# Mutating a nanobody against a Pedobacter short chain dehydrogenase

The target was a short chain dehydrogenase from Pedobacter: MTLEKNTLAVVLNGSSLQGITAAKNLIHQYNRVLLVGHDRTELKAAMTEIAKQCPADKILYVEADLTRKSELAKLICLVKDKFGGADYVENCMQIEDATALAAFQTALKAFEEAALNSLQLA

The starting nanobody, numbered sequentially along its chain, was: QVQLQESGGGLVQAGGSLRLSCAASRSLDDIDYMNWYRQPPGMQRELVATIFPEDYTEYADSVKGRFTISRDRARNTVYLQMNSLKPEDTGVYYCNARDNGLTKWEEKTYWGQGTQVTVSS

Co-folded model of the target and the binder:
Amino acid sequence: MTLEKNTLAVVLNGSSLQGITAAKNLIHQYNRVLLVGHDRTELKAAMTEIAKQCPADKILYVEADLTRKSELAKLICLVKDKFGGADYVENCMQIEDATALAAFQTALKAFEEAALNSLQLA
Amino acid sequence: QVQLQESGGGLVQAGGSLRLSCAASRSLDDIDYMNWYRQPPGMQRELVATIFPEDYTEYADSVKGRFTISRDRARNTVYLQMNSLKPEDTGVYYCNARDNGLTKWEEKTYWGQGTQVTVSS
Repeated sequence: MTLEKNTLAVVLNGSSLQGITAAKNLIHQYNRVLLVGHDRTELKAAMTEIAKQCPADKILYVEADLTRKSELAKLICLVKDKFGGADYVENCMQIEDATALAAFQTALKAFEEAALNSLQLA
Repeated sequence: QVQLQESGGGLVQAGGSLRLSCAASRSLDDIDYMNWYRQPPGMQRELVATIFPEDYTEYADSVKGRFTISRDRARNTVYLQMNSLKPEDTGVYYCNARDNGLTKWEEKTYWGQGTQVTVSS
């Protein structure tokens, strides 16, 4: 079964256990799921685990550190240009340091503002 | 870029065996997973088998128990061992490689040229 439109769910910290669990639910609701994380090897392992439950071509991944402005900008461009925006964002980051958390929340807000809302605008 | 070349196809009697090979032009370490597809005469291409990192494998129901996908990392080659062949297994078999990472902002998929398998009664 496939979705009728080209929808995208984005999972931040997608190679984590929480991220993999979220992606396993999201593959039934969205056409594609994009895993965002820091480590290519962990992202590949996460993709393989999720692909046990769906066609593997539904799962994409990208290495990006959203706290870096250049990487955030590139991710926004990727999501908008390739997918027409994200239809859902699942945040699976667990950040204990208060300064790092504030920086991430700023980056997350920027990402959502720029890339999320394709469906709300329609 | 990855170039893929299939070999090992041919004519075989029902119940027989064949081993297909798919040689890659470079290391398979950057490829997320490899597939074998087949296209029966007059039909659409269909997925037969997949091999993932750490050699996890999946198979179409129609070939499960009869076909085995494997790889030789040193030779950059993926194999499809086909046993207990049936006339229904006749078709052109294609090797396919996928990289689902978007670090260079592109999905990448690569196809071989195909190798004919014909299973006679």

All structures and binding effects were predicted from computer models, not measured.

## Y to D at position 56, R to L at position 98

In the starting binder, Y56 in CDR2 rested against target K52, while R98 in CDR3 sat near the like charge of target R32. Mutating both was predicted to be deleterious, so the starting sequence remained the working design. The mutant could not be placed reliably on the target, leaving no contacts to explain the result.

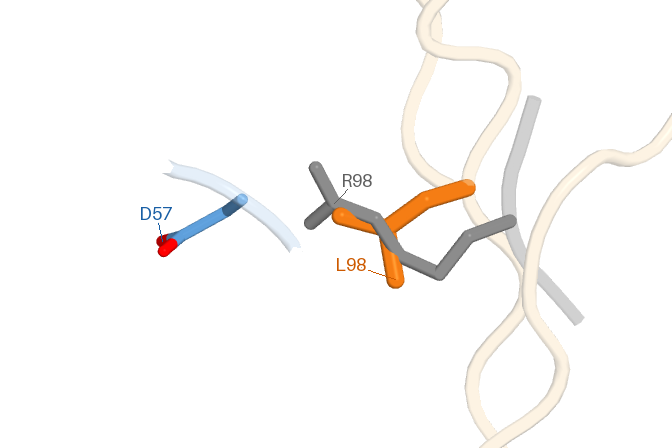
R to L at binder position 98 is shown near target D57, with the old side chain gray, the new one orange and the target blue. The close-ups each come from a single predicted structure, whose polar contacts are dashed; the discussion ignores those that don't recur across predictions.

## E to K at position 58

Binder E58, in CDR2, only grazed target K52. With lysine in its place, predicted binding improved, and the mutant became the working design.

K58 hydrogen bonded to the backbone of target A51 and C54, although binder D29 lost its backbone hydrogen bond to target K44. Carbonyl oxygens are often exposed where a helix ends, which probably suited a long, positive donor.

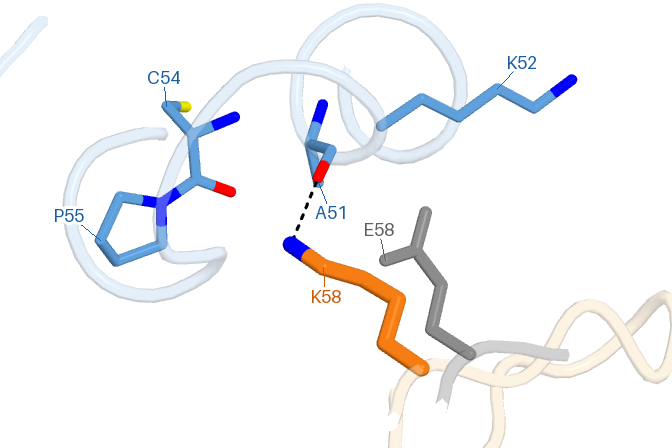
E to K at binder position 58 is shown with target A51, K52, C54 and P55.

## D to N at position 32, T to F at position 103

In CDR1, binder D32 formed a salt bridge with target K44, lay against M47 and Y61, and hydrogen bonded to that tyrosine. Binder T103, in CDR3, brushed target R40 and E63. The pair of mutations was predicted to destabilize the complex greatly and was dropped.

N32 preserved the packing and hydrogen bond but lacked the salt bridge, while F103 made only glancing contact with target R40. The lost charge was a plausible cause, though the phenylalanine may have contributed.

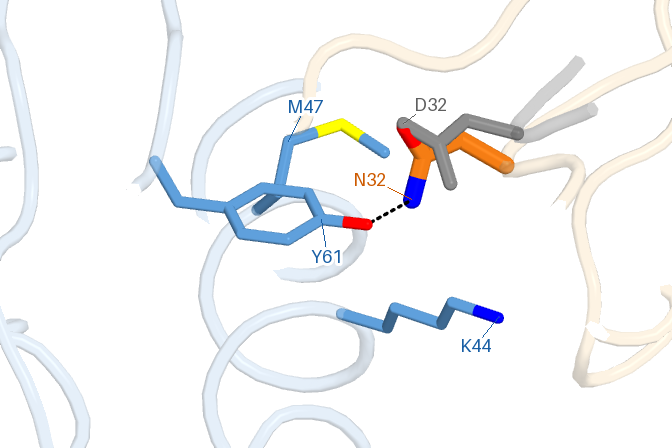
D to N at binder position 32 is shown with target K44, M47 and Y61.

## K to D at position 58

Binder K58 had been donating hydrogen bonds to the backbone of target A51 and C54. The aspartate mutant was predicted to bind more weakly, and lysine stayed.

D58 found no lasting contact. Like the original glutamate, it could not donate to backbone carbonyls, which likely explained why lysine fared better than either acid.

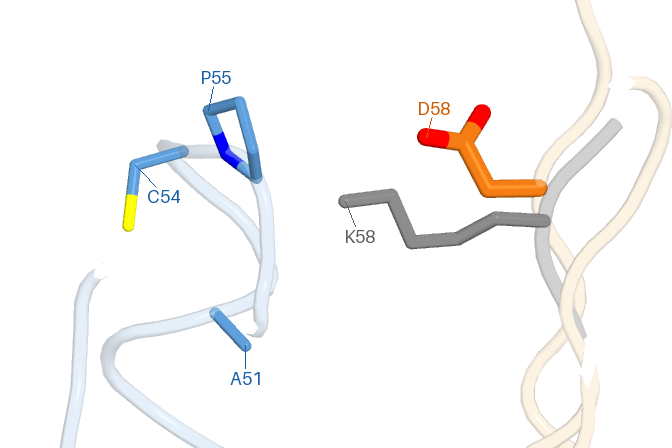
K to D at binder position 58 is shown with target A51, C54 and P55.

## E to D at position 107

Binder E107, in CDR3, paired with the charge of target R32 and leaned on L60. Shortening it was predicted to be neutral, and the working design kept glutamate.

D107 still touched target L60 but formed its salt bridge with K82. Elsewhere, binder L102 met target K82, binder D29 regained its bond to target K44, and binder R98 was no longer close to target R32. One set of interactions apparently substituted for another.

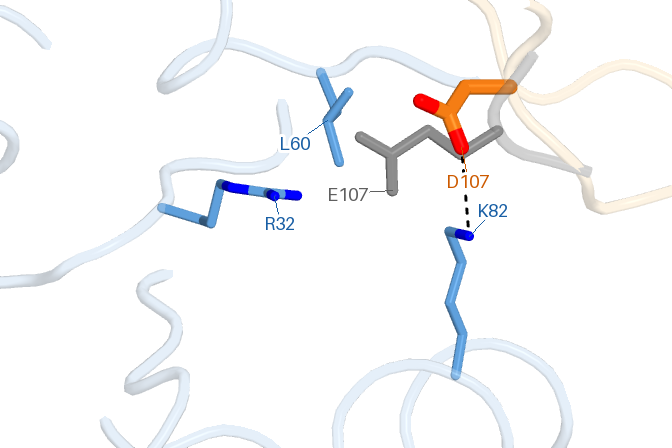
E to D at binder position 107 is shown with target R32, L60 and K82.

## D to E at position 32, W to D at position 105

Binder D32 engaged target K44, M47 and Y61, while W105 in CDR3 covered target V62, K74, L75 and L78. Predicted binding was sharply reduced, and neither mutation was kept.

E32 retained the salt bridge and hydrogen bond but left target M47, and binder Y33 lost its bond to the backbone of target D57. D105 scarcely reached target L78 and K82. The longer acid may have displaced CDR1, or a charge may have been costly beside the target's leucines; this mutant could not separate the two.

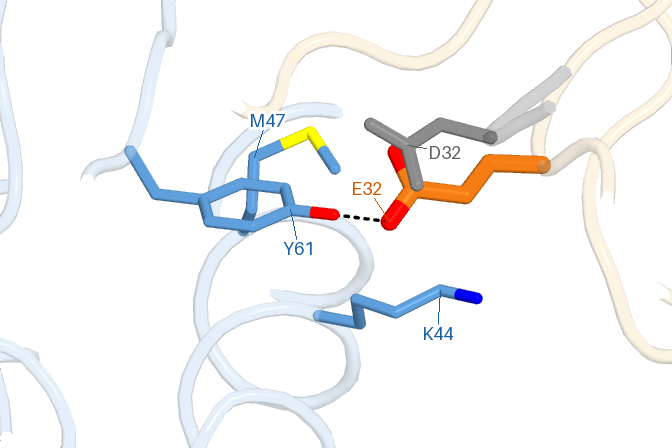
D to E at binder position 32 is shown with target K44, M47 and Y61.

## E to G at position 54, G to N at position 101

Both binder residues made only faint contact, E54 in CDR2 with target T48 and G101 in CDR3 with target Y61. Together the mutations were predicted to be beneficial, and both entered the working design.

G54 had no consistent partner, whereas N101 settled against target Y61. Binder T103 gained a hydrogen bond to the backbone of target E63, and binder D32 packed against target K44, though binder L102 left target V62. A closer fit along the target strand may have accounted for the gain.

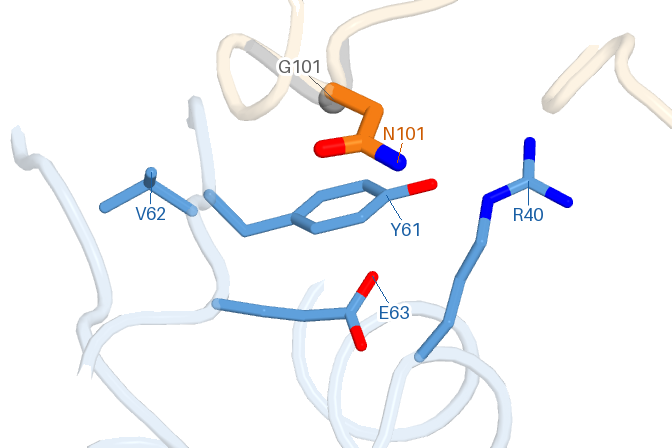
G to N at binder position 101 is shown with target R40, Y61, V62 and E63.

## N to G at position 101

This mutation removed the binder side chain lying against target Y61 while leaving G54 in place. The reversal was expected to hurt binding, so N101 was retained.

Glycine hardly touched the tyrosine. The hydrogen bond from binder T103 to target E63 disappeared, as did a salt bridge between binder D32 and target R40. Tested alone in this way, the asparagine showed a contribution of its own, probably through packing and by steadying its loop.

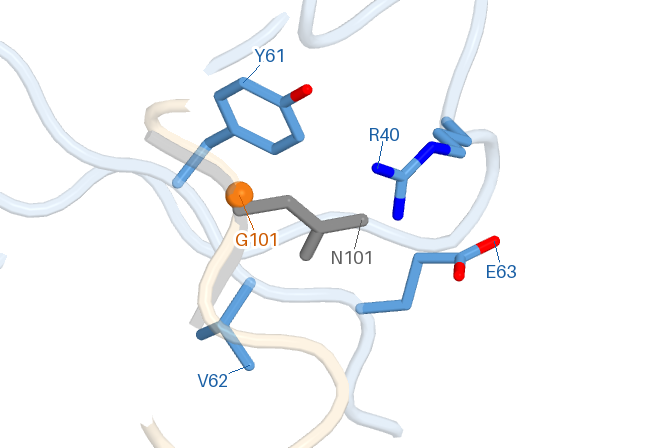
N to G at binder position 101 is shown with target R40, Y61, V62 and E63.

## P to D at position 53

Binder P53, in CDR2, lay just within reach of target K44 and T48. Aspartate was predicted to stabilize the complex and was carried forward.

D53 packed against target K44 and formed a salt bridge with it, and binder F52 gained contact with target M47. Binder D32 gave up its salt bridge to target R40 and its packing against K44. Adding an acid beside this positively charged helix face seemed to outweigh those losses.

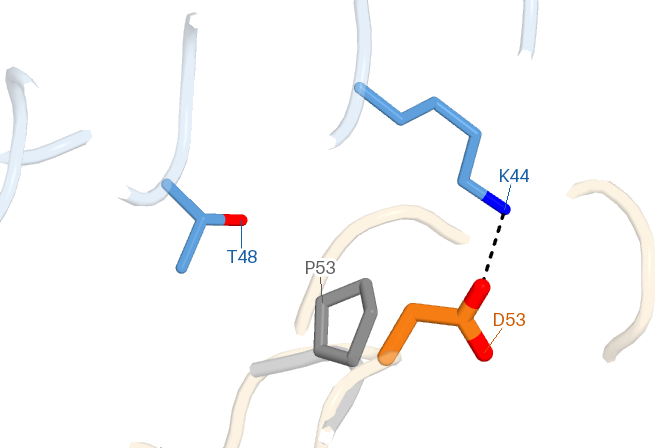
P to D at binder position 53 is shown with target K44 and T48.

## W to G at position 105

In the working design, binder W105 now lay against target C77, L78 and D81, with a backbone hydrogen bond to K82. The glycine mutant was predicted to bind more tightly and became the working design.

G105 only skimmed target L78 and K82, so the contacts did not explain the gain. Glycine may have relieved strain in CDR3. The result also suggested that losing tryptophan was not in itself the problem in the earlier mutant carrying D105.

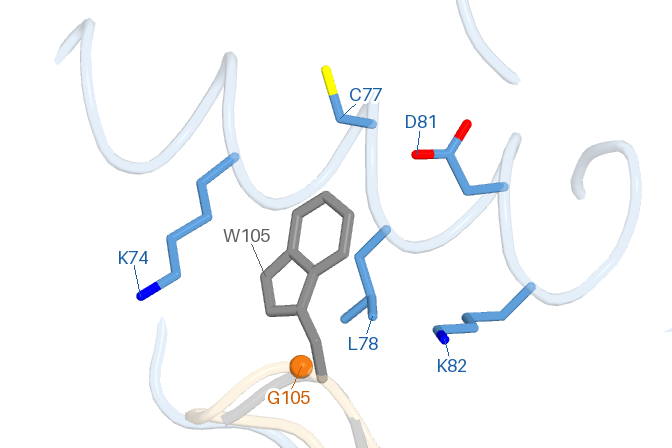
W to G at binder position 105 is shown with target K74, C77, L78, D81 and K82.

## N to Y at position 100

Binder N100, in CDR3, nestled against target M47 and L60, hydrogen bonded to the backbone of A56 and I59, and paired backbone to backbone with Y61. Tyrosine was predicted to be strongly deleterious and was not adopted.

Y100 kept the backbone pairing and touched target D57 and L60, but the bonds to A56 and I59 vanished. Both it and binder F52 lacked contact with target M47. The ring was probably too large for a site where a small amide had satisfied the target's backbone.

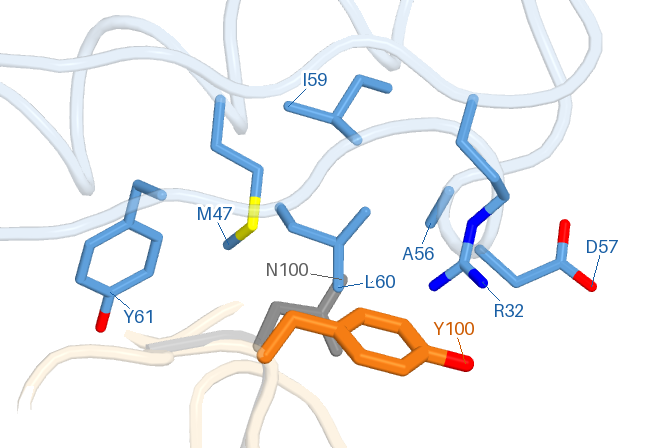
N to Y at binder position 100 is shown with target M47, A56, D57, I59, L60 and Y61.

## D to P at position 32, N to T at position 100

Binder D32 touched target M47 and hydrogen bonded to Y61, while binder N100 bonded to the target backbone at A56, I59 and Y61. This mutant was predicted to bind far more weakly and was set aside.

P32 kept its packing but lost the hydrogen bond. T100 held on to target I59, L60 and Y61 but not A56 or M47. New contacts from binder D29, Y33 and T103 did not compensate, perhaps because the lost hydrogen bonds mattered more. Either mutation could have dominated.

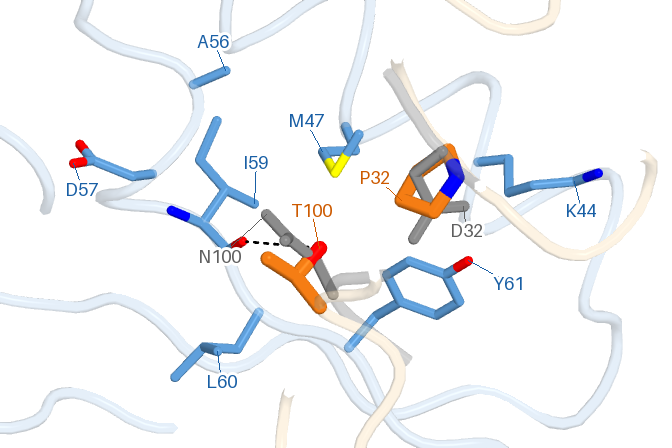
N to T at binder position 100 and D to P at position 32 are shown with target M47, A56, I59, L60 and Y61.

## D to E at position 30

Binder D30, in CDR1, formed a salt bridge with target R40. Predicted binding was essentially unchanged with glutamate, and D30 stayed.

E30 made a backbone hydrogen bond to the same arginine in place of the salt bridge, suggesting that this position tolerated more than one way of meeting its partner.

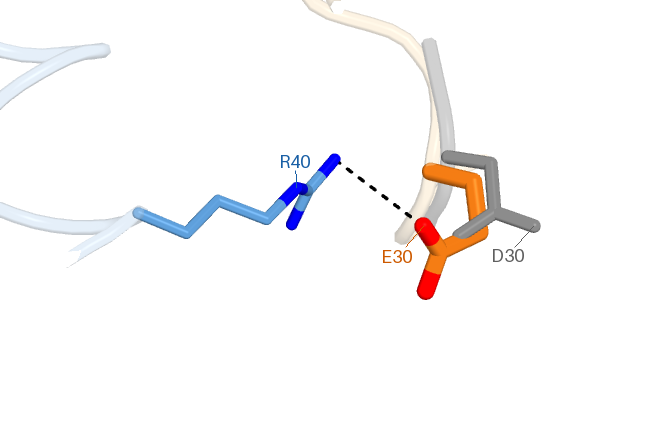
D to E at binder position 30 is shown with target R40.

## D to G at position 30, R to V at position 98

Binder D30 faced the opposite charge of target R40, and binder R98 the like charge of target R32. Replacing both reduced predicted binding, so the working design stood.

G30 made little contact with target R40, and V98 had no stable partner. Binder L102 and E107 gained contacts with target K82, but binder Y33 lost its bond to target D57 and binder N100 left target M47. Any relief from repulsion was apparently outweighed. Both mutants lacking R98 had fared worse, but each carried a second mutation, leaving its role unresolved.

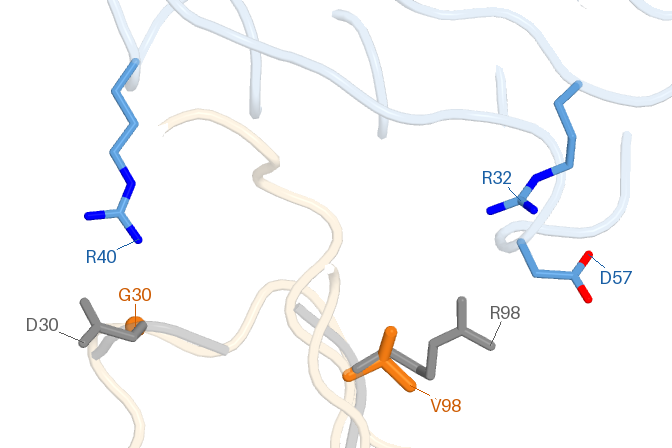
R to V at binder position 98 and D to G at position 30 are shown with target R32, R40 and D57.

## D to K at position 32

This mutation reversed the charge of binder D32, which sat against target M47 and Y61 and hydrogen bonded to the latter. It was expected to hurt binding severely and was discarded.

K32 made no persistent contact, and binder D30 lost its salt bridge to target R40. Repulsion from target R40 and K44 was a likely cause.

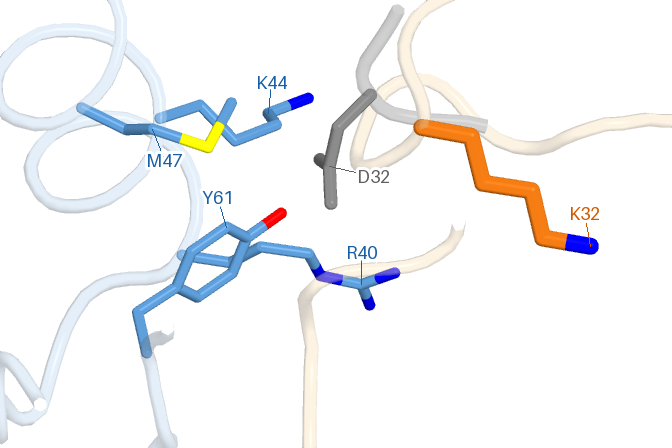
D to K at binder position 32 is shown with target R40, K44, M47 and Y61.

## D to Q at position 32

Here a longer, neutral amide replaced binder D32 beside target M47 and Y61. The mutation was predicted to destabilize the complex, and aspartate remained.

Q32 reproduced the packing and hydrogen bond, and binder D29 and Y33 even gained contacts with target K44 and M47, respectively. Contacts alone therefore did not explain the loss. Aspartate may have benefited from longer-range attraction to the basic helix.

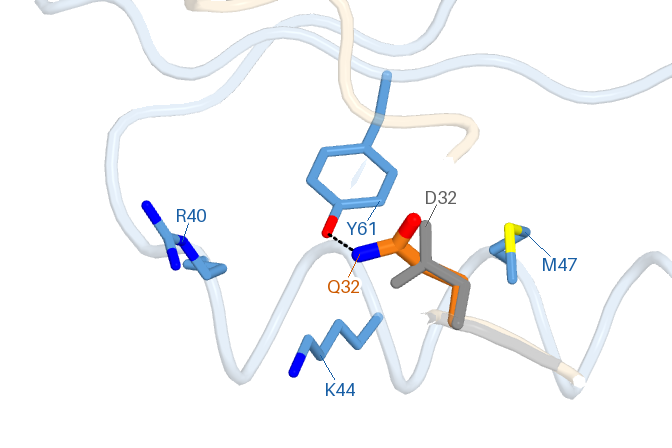
D to Q at binder position 32 is shown with target R40, K44, M47 and Y61.

## The final design and what the target favored

The best design overall was: QVQLQESGGGLVQAGGSLRLSCAASRSLDDIDYMNWYRQPPGMQRELVATIFDGDYTKYADSVKGRFTISRDRARNTVYLQMNSLKPEDTGVYYCNARDNNLTKGEEKTYWGQGTQVTVSS

It carried P to D at position 53, E to G at position 54, E to K at position 58, G to N at position 101 and W to G at position 105. Its interface was modelled with confidence, and predicted binding was greatly improved over the start.

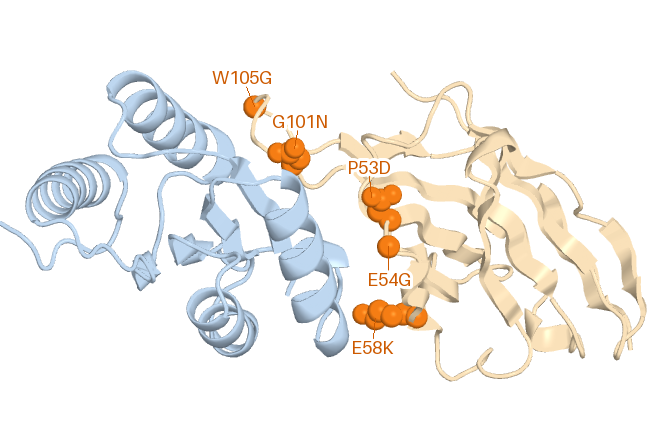
The final complex is shown with the target pale blue, the binder pale orange and side chains that differ from the start as orange spheres.

The predictions favored a CDR3 running along the target strand around Y61, with a small amide at position 100 to bond to the backbone, asparagine at 101 to pack against the tyrosine, and nonpolar L102 against target L60, L78 and F83. They favored acids at binder positions 30, 32 and 53, near target R40 and K44, and a long, positive donor at 58 for the helix end. Binder aromatics Y33, F52 and Y56 supplied packing, though none was tested alone.

Either acid served at positions 30 and 107, and glycine was preferred to tryptophan at 105. The changes to avoid, by these predictions, were an acid at 58, a bulky ring at 100, glycine at 101 and replacing D32, especially with a positive charge.